# Editing a minibinder against a Streptomyces 2'-5' RNA ligase family protein

Target sequence: MWRDRLDPAVRSGMPAHVTVLFPFLPESRFDCDTLAAIDAILGRHKPFEARFERFGRFPGILYLAPEPATSFRALTEAIVDSWPETPPFGGEFAEIVPHLTIAQGQDDTVLDKAEADLRVRLPVVSRVASVDLLVHDGSRWQQRASFALWGSRP

Starting binder, 65 residues: MDDDLYRDLLAVFPPNGKLTREEALELFRRRGGELVMLAVTFRPDDPDSAEVAEIYREAQEIASR

A model of the two together, with the target as the first chain:
Amino acid sequence: MWRDRLDPAVRSGMPAHVTVLFPFLPESRFDCDTLAAIDAILGRHKPFEARFERFGRFPGILYLAPEPATSFRALTEAIVDSWPETPPFGGEFAEIVPHLTIAQGQDDTVLDKAEADLRVRLPVVSRVASVDLLVHDGSRWQQRASFALWGSRP
Amino acid sequence: MDDDLYRDLLAVFPPNGKLTREEALELFRRRGGELVMLAVTFRPDDPDSAEVAEIYREAQEIASR
């Protein structure tokens, strides 16, 4: 539908996001005990504010760097500590770099223009109160669960 | 055939990892025909994240030029 193109996520199913862990366990591993474990692990982390003020680059990619990055890394590390068979990006990278990709597949001139145009809109902030589980089944991404951040109890 | 899958996966991999079409299909196959992600998402209908969702949307509009 024409209106379906108002949200960039409609075509792929993937909203704007910061990856916590990909690839994760296959969906066949998600029994009640596994879901409860994920919920308990993430639930020990408090909600936090993500501030996006700085741009970053990978080759062909312009991204916004969330601050504090340590809050995002802590989420990734907590999950990997419990399922070490799921290293980030299959172990392809030595360092976790939390990022929100905002443009990709463009030459540097286009990325420079996008950066200049968007800079006047920064900073922007989000309250991070949950981590979502998304599954791609060959057709599109679909959210299958959401896990709240509650924090440690006093 | 699997161009949509490749595009969807390329969008979530960091580019310095250089995901090829063959690697994307192999990853998908090795995972039993599915891939799973944990992510923080930012949505325009969520007041807590709407500013970030709007910046993302504006960037997509610029990139579509």

The site on this 2'-5' RNA ligase family protein spans strands, helices and loops. The binder's single strand pairs through its backbone with target segments around Val18 and Leu134, setting side chains among hydrophobic residues. Its first helix and the following loop lie near target Phe22, His136 and Trp141, its second helix meets target Pro23, and its third runs past target Ile102, Leu118 and Val124.

All structures, gains, losses and unchanged outcomes described here are computed, not measured.

## 1. p.Leu19Phe

Computed binding stays about the same with p.Leu19Phe. Neither leucine nor phenylalanine keeps a contact with the target from this binder loop position, so the ring appears to have nothing to add. The starting binder remains the best design so far.

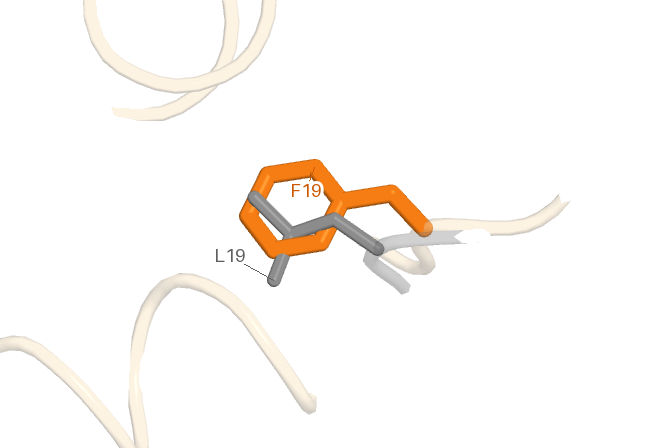
Close-up of p.Leu19Phe, with the old side chain gray and the new one orange; target residues, blue in close-ups, are too distant to appear here. Dashes in these pictures mark polar contacts in a single prediction; only those that persist from model to model count as bonds in the text.

## 2. p.Ser49Tyr/p.Ala59Pro

The pair p.Ser49Tyr/p.Ala59Pro is predicted to diminish binding sharply and is dropped. In a binder loop, Ser49 only grazes target Ser126, and tyrosine brushes a longer stretch without packing firmly. In the third helix, Pro59 keeps alanine's contact with target Ile102 and adds Leu118, but nearby binder residues lose packing against target Val124, Arg121 and Pro8. Proline lacks the backbone NH that a helix uses for hydrogen bonding, so distortion is a plausible cause, although neither edit is tested alone.

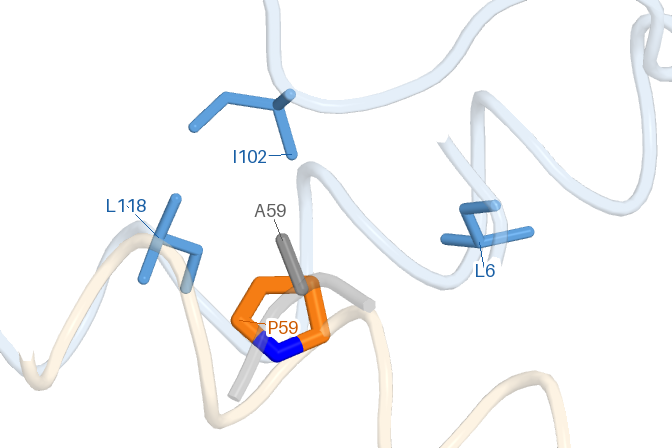
The p.Ala59Pro edit beside target Leu6, Ile102 and Leu118.

## 3. p.Phe13Glu/p.Met37Phe

With p.Phe13Glu/p.Met37Phe, computed binding goes down, and neither edit is kept. Binder loop residue Phe13 rests against target Phe22, which glutamate hardly reaches. On the binder strand, Phe37 retains methionine's contacts with target Met14, Phe22 and Trp141, trading Thr19 for packing against His17 and Leu134. The cost could come from replacing an aromatic contact with a charge, from crowding the strand with a rigid ring, or from both.

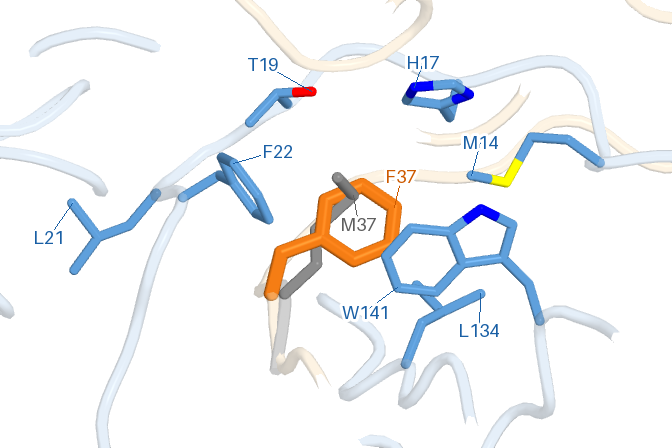
The p.Met37Phe edit among target Met14, His17, Phe22, Leu134 and Trp141.

## 4. p.Met37Val

The edit p.Met37Val is predicted to boost binding. Valine gives up methionine's reach to target Met14 and Thr19, keeps Phe22 and Trp141, and packs against Leu134 while preserving the backbone hydrogen bond to it. The binder's first helix gains contacts with target Trp141 and His17, although binder Leu38 loses its packing against target Val20.

A compact, beta-branched side chain suits a strand and may leave room for the helix to settle closer. This candidate becomes the best design so far.

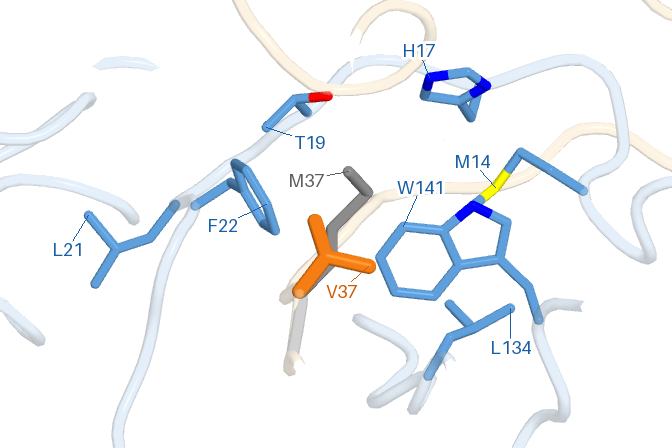
The p.Met37Val edit with target Met14, Thr19, Phe22, Leu134 and Trp141.

## 5. p.Val36Thr

Little change in binding is expected from p.Val36Thr. Both residues hold the binder strand's backbone hydrogen bond to target Phe24. Threonine adds a hydrogen bond to the backbone of target Leu25 and touches Val135, but stops packing against Phe24, Pro26 and Leu133. The polar gain may offset the hydrophobic loss, and valine stays.

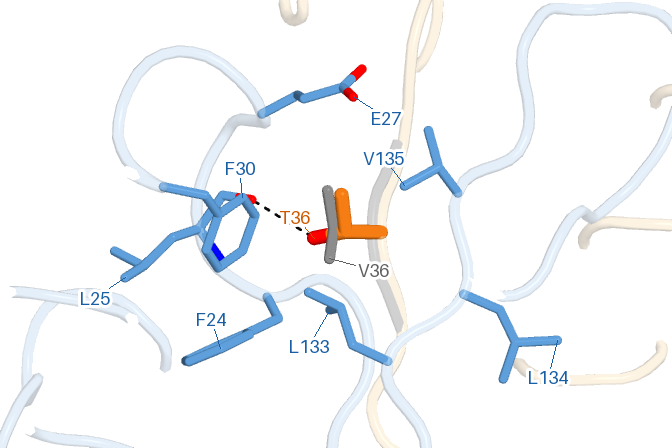
The p.Val36Thr edit near target Phe24, Leu25, Glu27, Phe30 and Val135.

## 6. p.Pro15Phe/p.Glu34Arg

Computed binding goes up with p.Pro15Phe/p.Glu34Arg. Both positions lie in binder loops. Binder Pro15 touches target Phe58, Ile61 and His99, whereas phenylalanine lies against a different patch formed by Pro88, Phe89 and Glu95. Binder Glu34 puts a negative charge next to target Glu27; arginine turns that encounter into a salt bridge and also reaches target Asp137, though it approaches the positive Arg144.

Relief of charge repulsion and new aromatic packing are both reasonable explanations, and their shares cannot be separated. Both edits join Val37 in the best design so far.

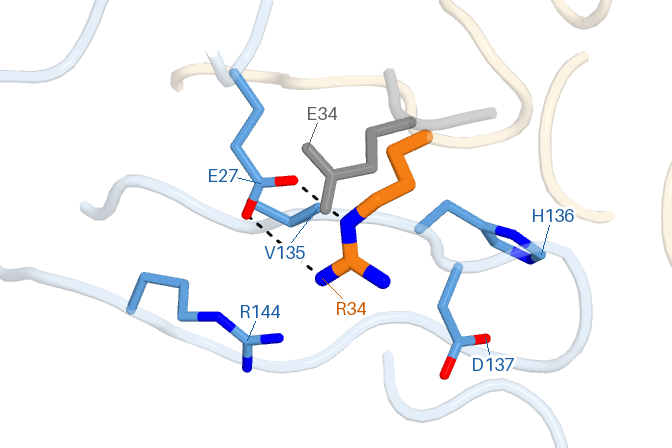
The p.Glu34Arg edit with target Glu27, Val135, Asp137 and Arg144.

## 7. p.Asn16Phe/p.Leu35Gln

Together, p.Asn16Phe/p.Leu35Gln are expected to hurt binding severely. Binder loop residue Asn16 touches target Phe58, while phenylalanine finds no lasting partner. On the binder strand, Gln35 preserves leucine's contact with target Phe22 and its backbone bond to His136. Elsewhere, the first helix loses packing against target Arg11 and Gly138. A polar amide may fit poorly beside Phe22, or the new ring may unsettle the loop, but the contacts do not clearly explain so large a drop. The candidate is discarded.

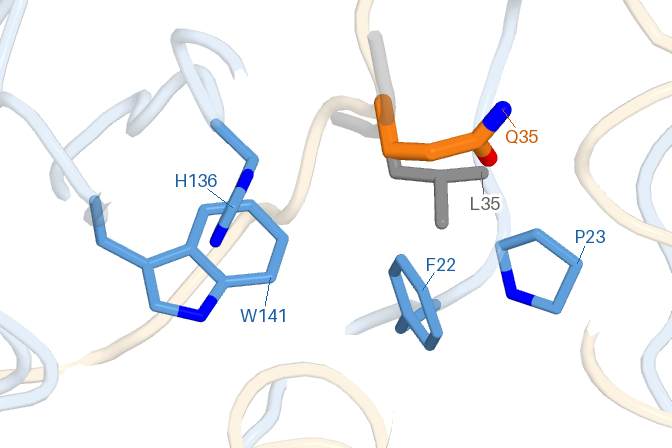
The p.Leu35Gln edit beside target Phe22, Pro23, His136 and Trp141.

## 8. p.Asn16Pro/p.Leu19Phe

The combination p.Asn16Pro/p.Leu19Phe leaves predicted binding roughly level. In the binder loop, Pro16 lacks asparagine's contact with target Phe58, while Phe19 reaches target Phe22 from a position where leucine has no stable partner. Binder Pro14 and Leu27 meanwhile lose their own contacts with that ring, suggesting that packing is merely redistributed. Neither edit is carried forward.

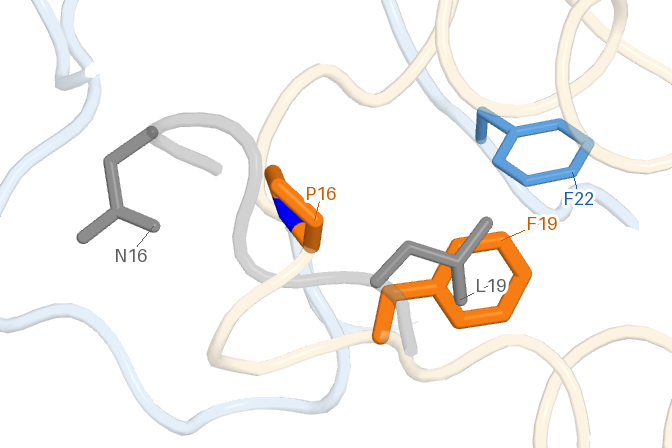
The p.Asn16Pro/p.Leu19Phe edits near target Phe22, with the old binder overlaid on the new pose.

## 9. p.Ile62Leu

For p.Ile62Leu, computed binding holds steady. Near the end of the binder's third helix, leucine keeps isoleucine's contacts with target Ala114 and Leu118 but loses Asp117. Either isomer seems able to cover this nonpolar patch, and isoleucine is retained.

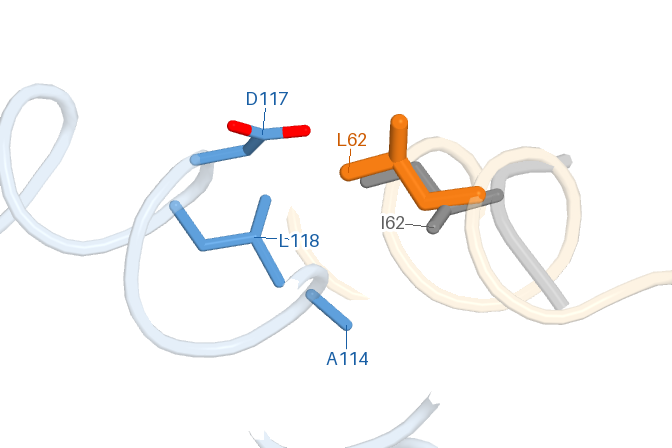
The p.Ile62Leu edit against target Ala114, Asp117 and Leu118.

## 10. p.Tyr56Trp

The edit p.Tyr56Trp is expected neither to help nor to hurt appreciably. Tyrosine in the binder's third helix contacts target Ala16 and Ile102. Tryptophan keeps Ala16, leaves Ile102, spreads onto target Pro8, Ala9 and Pro15, and hydrogen-bonds to the backbone of Thr101. The broader footprint brings no predicted advantage, for reasons the contacts do not reveal, so tyrosine stays.

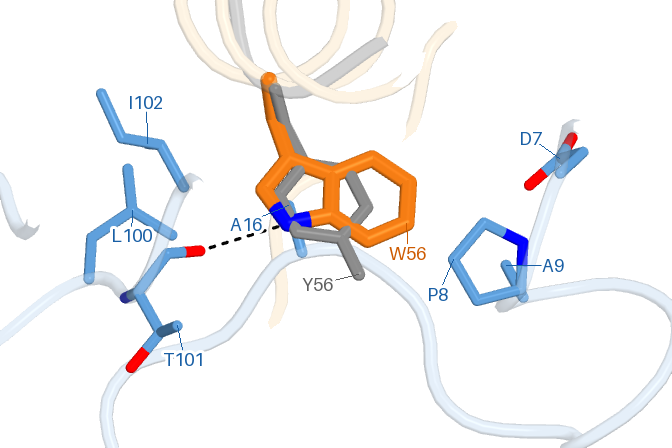
The p.Tyr56Trp edit among target Pro8, Ala9, Ala16, Thr101 and Ile102.

## 11. p.Asn16Pro

On its own, p.Asn16Pro makes little difference to computed binding and is not adopted. Here proline keeps the binder loop's contact with target Phe58 and adds Ile61. Candidate 8 fares similarly without either contact, which suggests that packing from position 16 contributes little.

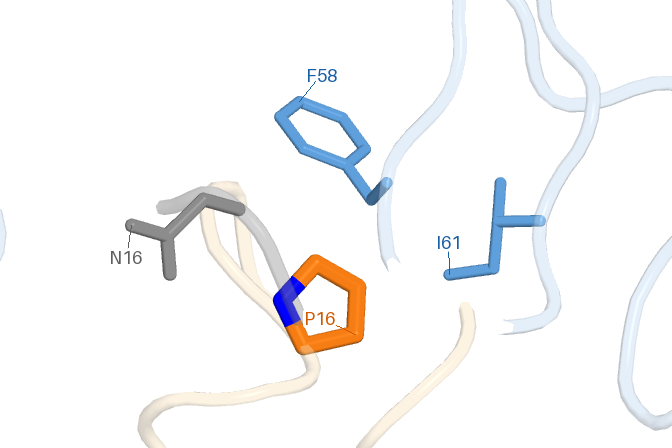
The p.Asn16Pro edit beside target Phe58 and Ile61, with the old binder superimposed on the new pose.

## 12. p.Leu10Arg/p.Ile55Leu

Predicted binding is essentially unchanged by p.Leu10Arg/p.Ile55Leu. Position 10 in the binder's first helix only skims the target near Gln104, whether leucine or arginine. In the third helix, Leu55 retains isoleucine's contacts with target Arg121 and Val124 and adds Leu118 and Leu122, while binder Tyr56 loses target Ile102. A peripheral edit and a conservative one appear to be tolerated together, but neither is kept.

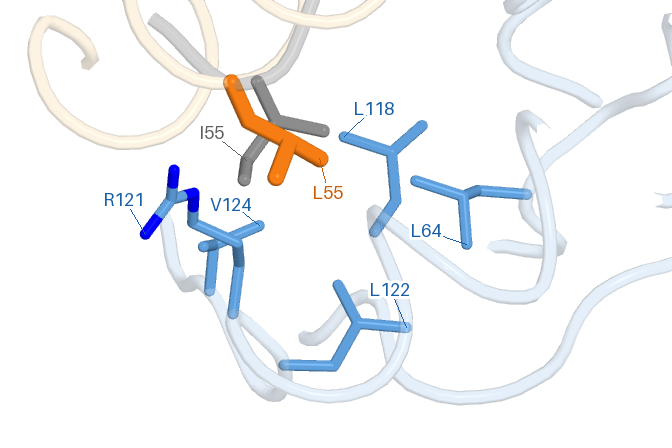
The p.Ile55Leu edit with target Leu118, Arg121, Leu122 and Val124.

## 13. p.Thr41Tyr/p.Glu51Trp

Computed binding goes down steeply with p.Thr41Tyr/p.Glu51Trp. On the binder strand, Tyr41 still lies against target Pro15 and Asp132 but lacks threonine's hydrogen bond to Asp132. In the third helix, Trp51 still touches target Val124 but lacks glutamate's hydrogen bond to the Val125 backbone. The first helix also loses contacts, including binder Asp8's salt bridge to target Arg11. Each edit exchanges a polar bond for bulk, so either could be responsible. The pair is set aside.

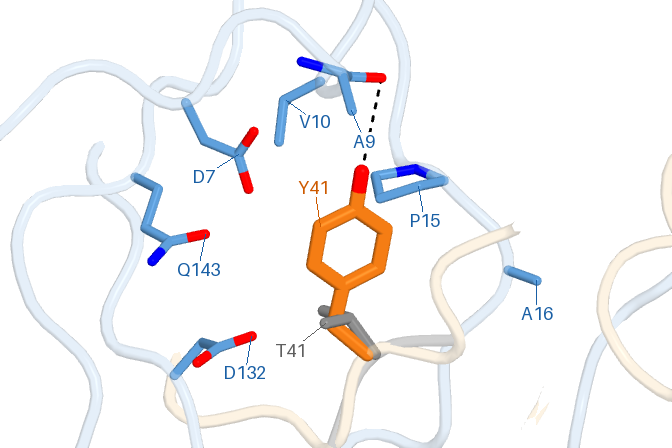
The p.Thr41Tyr edit near target Pro15, Ala16, Asp132 and Gln143.

## 14. p.Asp8Asn/p.Thr41Ile

The candidate p.Asp8Asn/p.Thr41Ile is predicted to diminish binding and is not retained. In the binder's first helix, neutral Asn8 keeps aspartate's hydrogen bond to target His136 but loses the Arg11 salt bridge, the packing against Ser12 and His136, and the backbone bond to Trp141. Binder Ile41 preserves the strand's packing, yet has no hydroxyl to offer target Asp132. Both replacements of Thr41 lose that bond, which hints that it matters, though neither is tested alone.

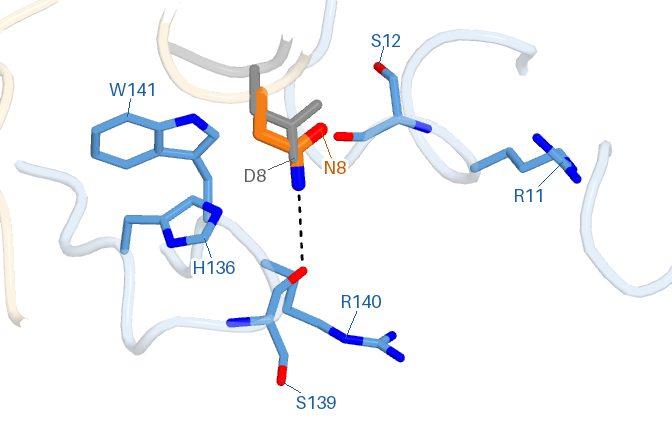
The p.Asp8Asn edit with target Arg11, Ser12, His136 and Trp141.

## 15. p.Leu35Val

With p.Leu35Val, modelled binding barely moves, and leucine stays. Valine maintains the binder strand's contact with target Phe22 and its backbone bond to His136, and also touches Trp141. This tolerance fits the idea that position 35 suits a nonpolar side chain, without proving that glutamine causes the drop in candidate 7.

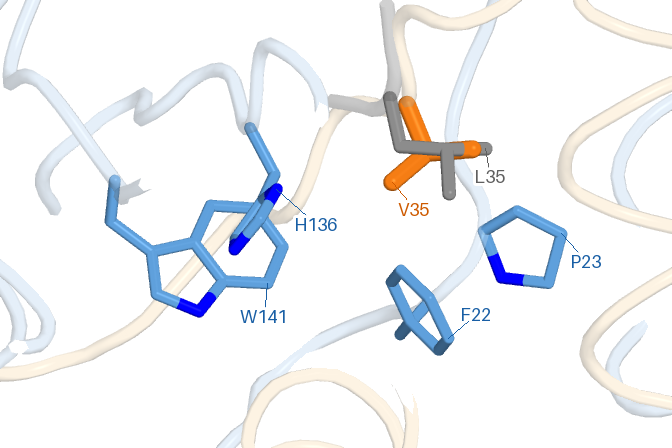
The p.Leu35Val edit next to target Phe22, Pro23, His136 and Trp141.

## 16. p.Ala11Leu/p.Arg31Leu

The edits p.Ala11Leu/p.Arg31Leu are expected to hurt binding. In the binder's first helix, Leu11 keeps alanine's backbone bond to target His17 and adds packing against Met14. In the second helix, Leu31 still touches target Pro23 but loses arginine's contact with Pro26 and its hydrogen bond to the Phe24 backbone. Losing that bond is a plausible cause, although added bulk at position 11 may also contribute. Both edits are dropped.

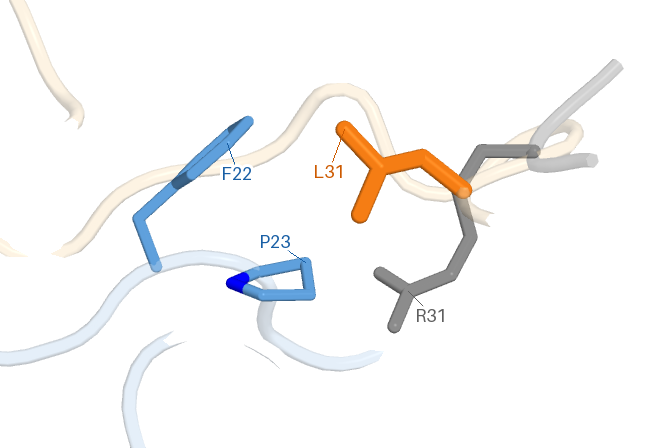
The p.Arg31Leu edit near target Phe22 and Pro23, with the old binder overlaid on the new pose.

## The best design and what the predictions favor

Candidate 6 is the best overall, carrying p.Pro15Phe/p.Glu34Arg/p.Met37Val. It is predicted to bind better than the starting binder, and its interface is modelled with confidence.

Final sequence: MDDDLYRDLLAVFPFNGKLTREEALELFRRRGGRLVVLAVTFRPDDPDSAEVAEIYREAQEIASR

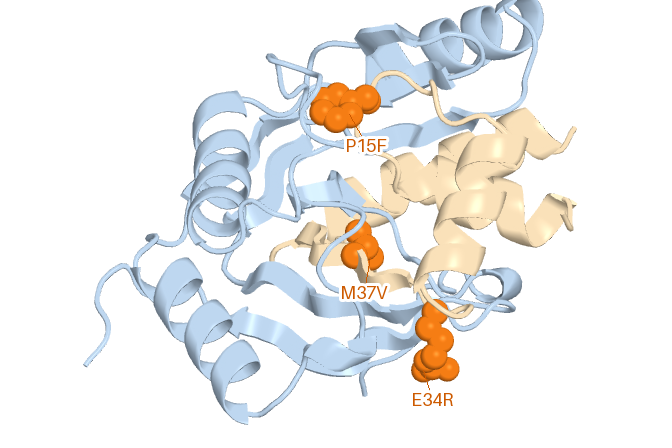
The whole final complex, with the target pale blue, the binder pale orange and side chains that differ from the start as orange spheres.

The predictions favor a binder strand, positions 35 to 41, that pairs with the target backbone and presents mostly nonpolar side chains. The clearest lesson is compact valine at 37, against target Phe22, Leu134 and Trp141. Position 35 accepts leucine or valine, and 36 accepts valine or threonine. Binder Leu38, Val40 and Phe42 pack extensively, though no edit tests them.

Around the strand, the favored design matches polar partners: binder Asp8 with target Arg11, binder Arg31 with the target Phe24 backbone, binder Arg34 with target Glu27, and binder Thr41 with target Asp132. It also pairs binder Glu51 with the target Val125 backbone and places aromatic rings at 13 and 15 near target Phe22 and Phe89. Support for all of these comes from paired edits, so their individual importance is inferred.

Along the third helix, hydrophobic or aromatic swaps at 55, 56 and 62 bring no predicted gain, even when contacts spread. The predictions argue for avoiding proline within that helix, polar replacements at 13 and 35 beside target Phe22, and hydrophobic replacements that erase an existing hydrogen bond to the target.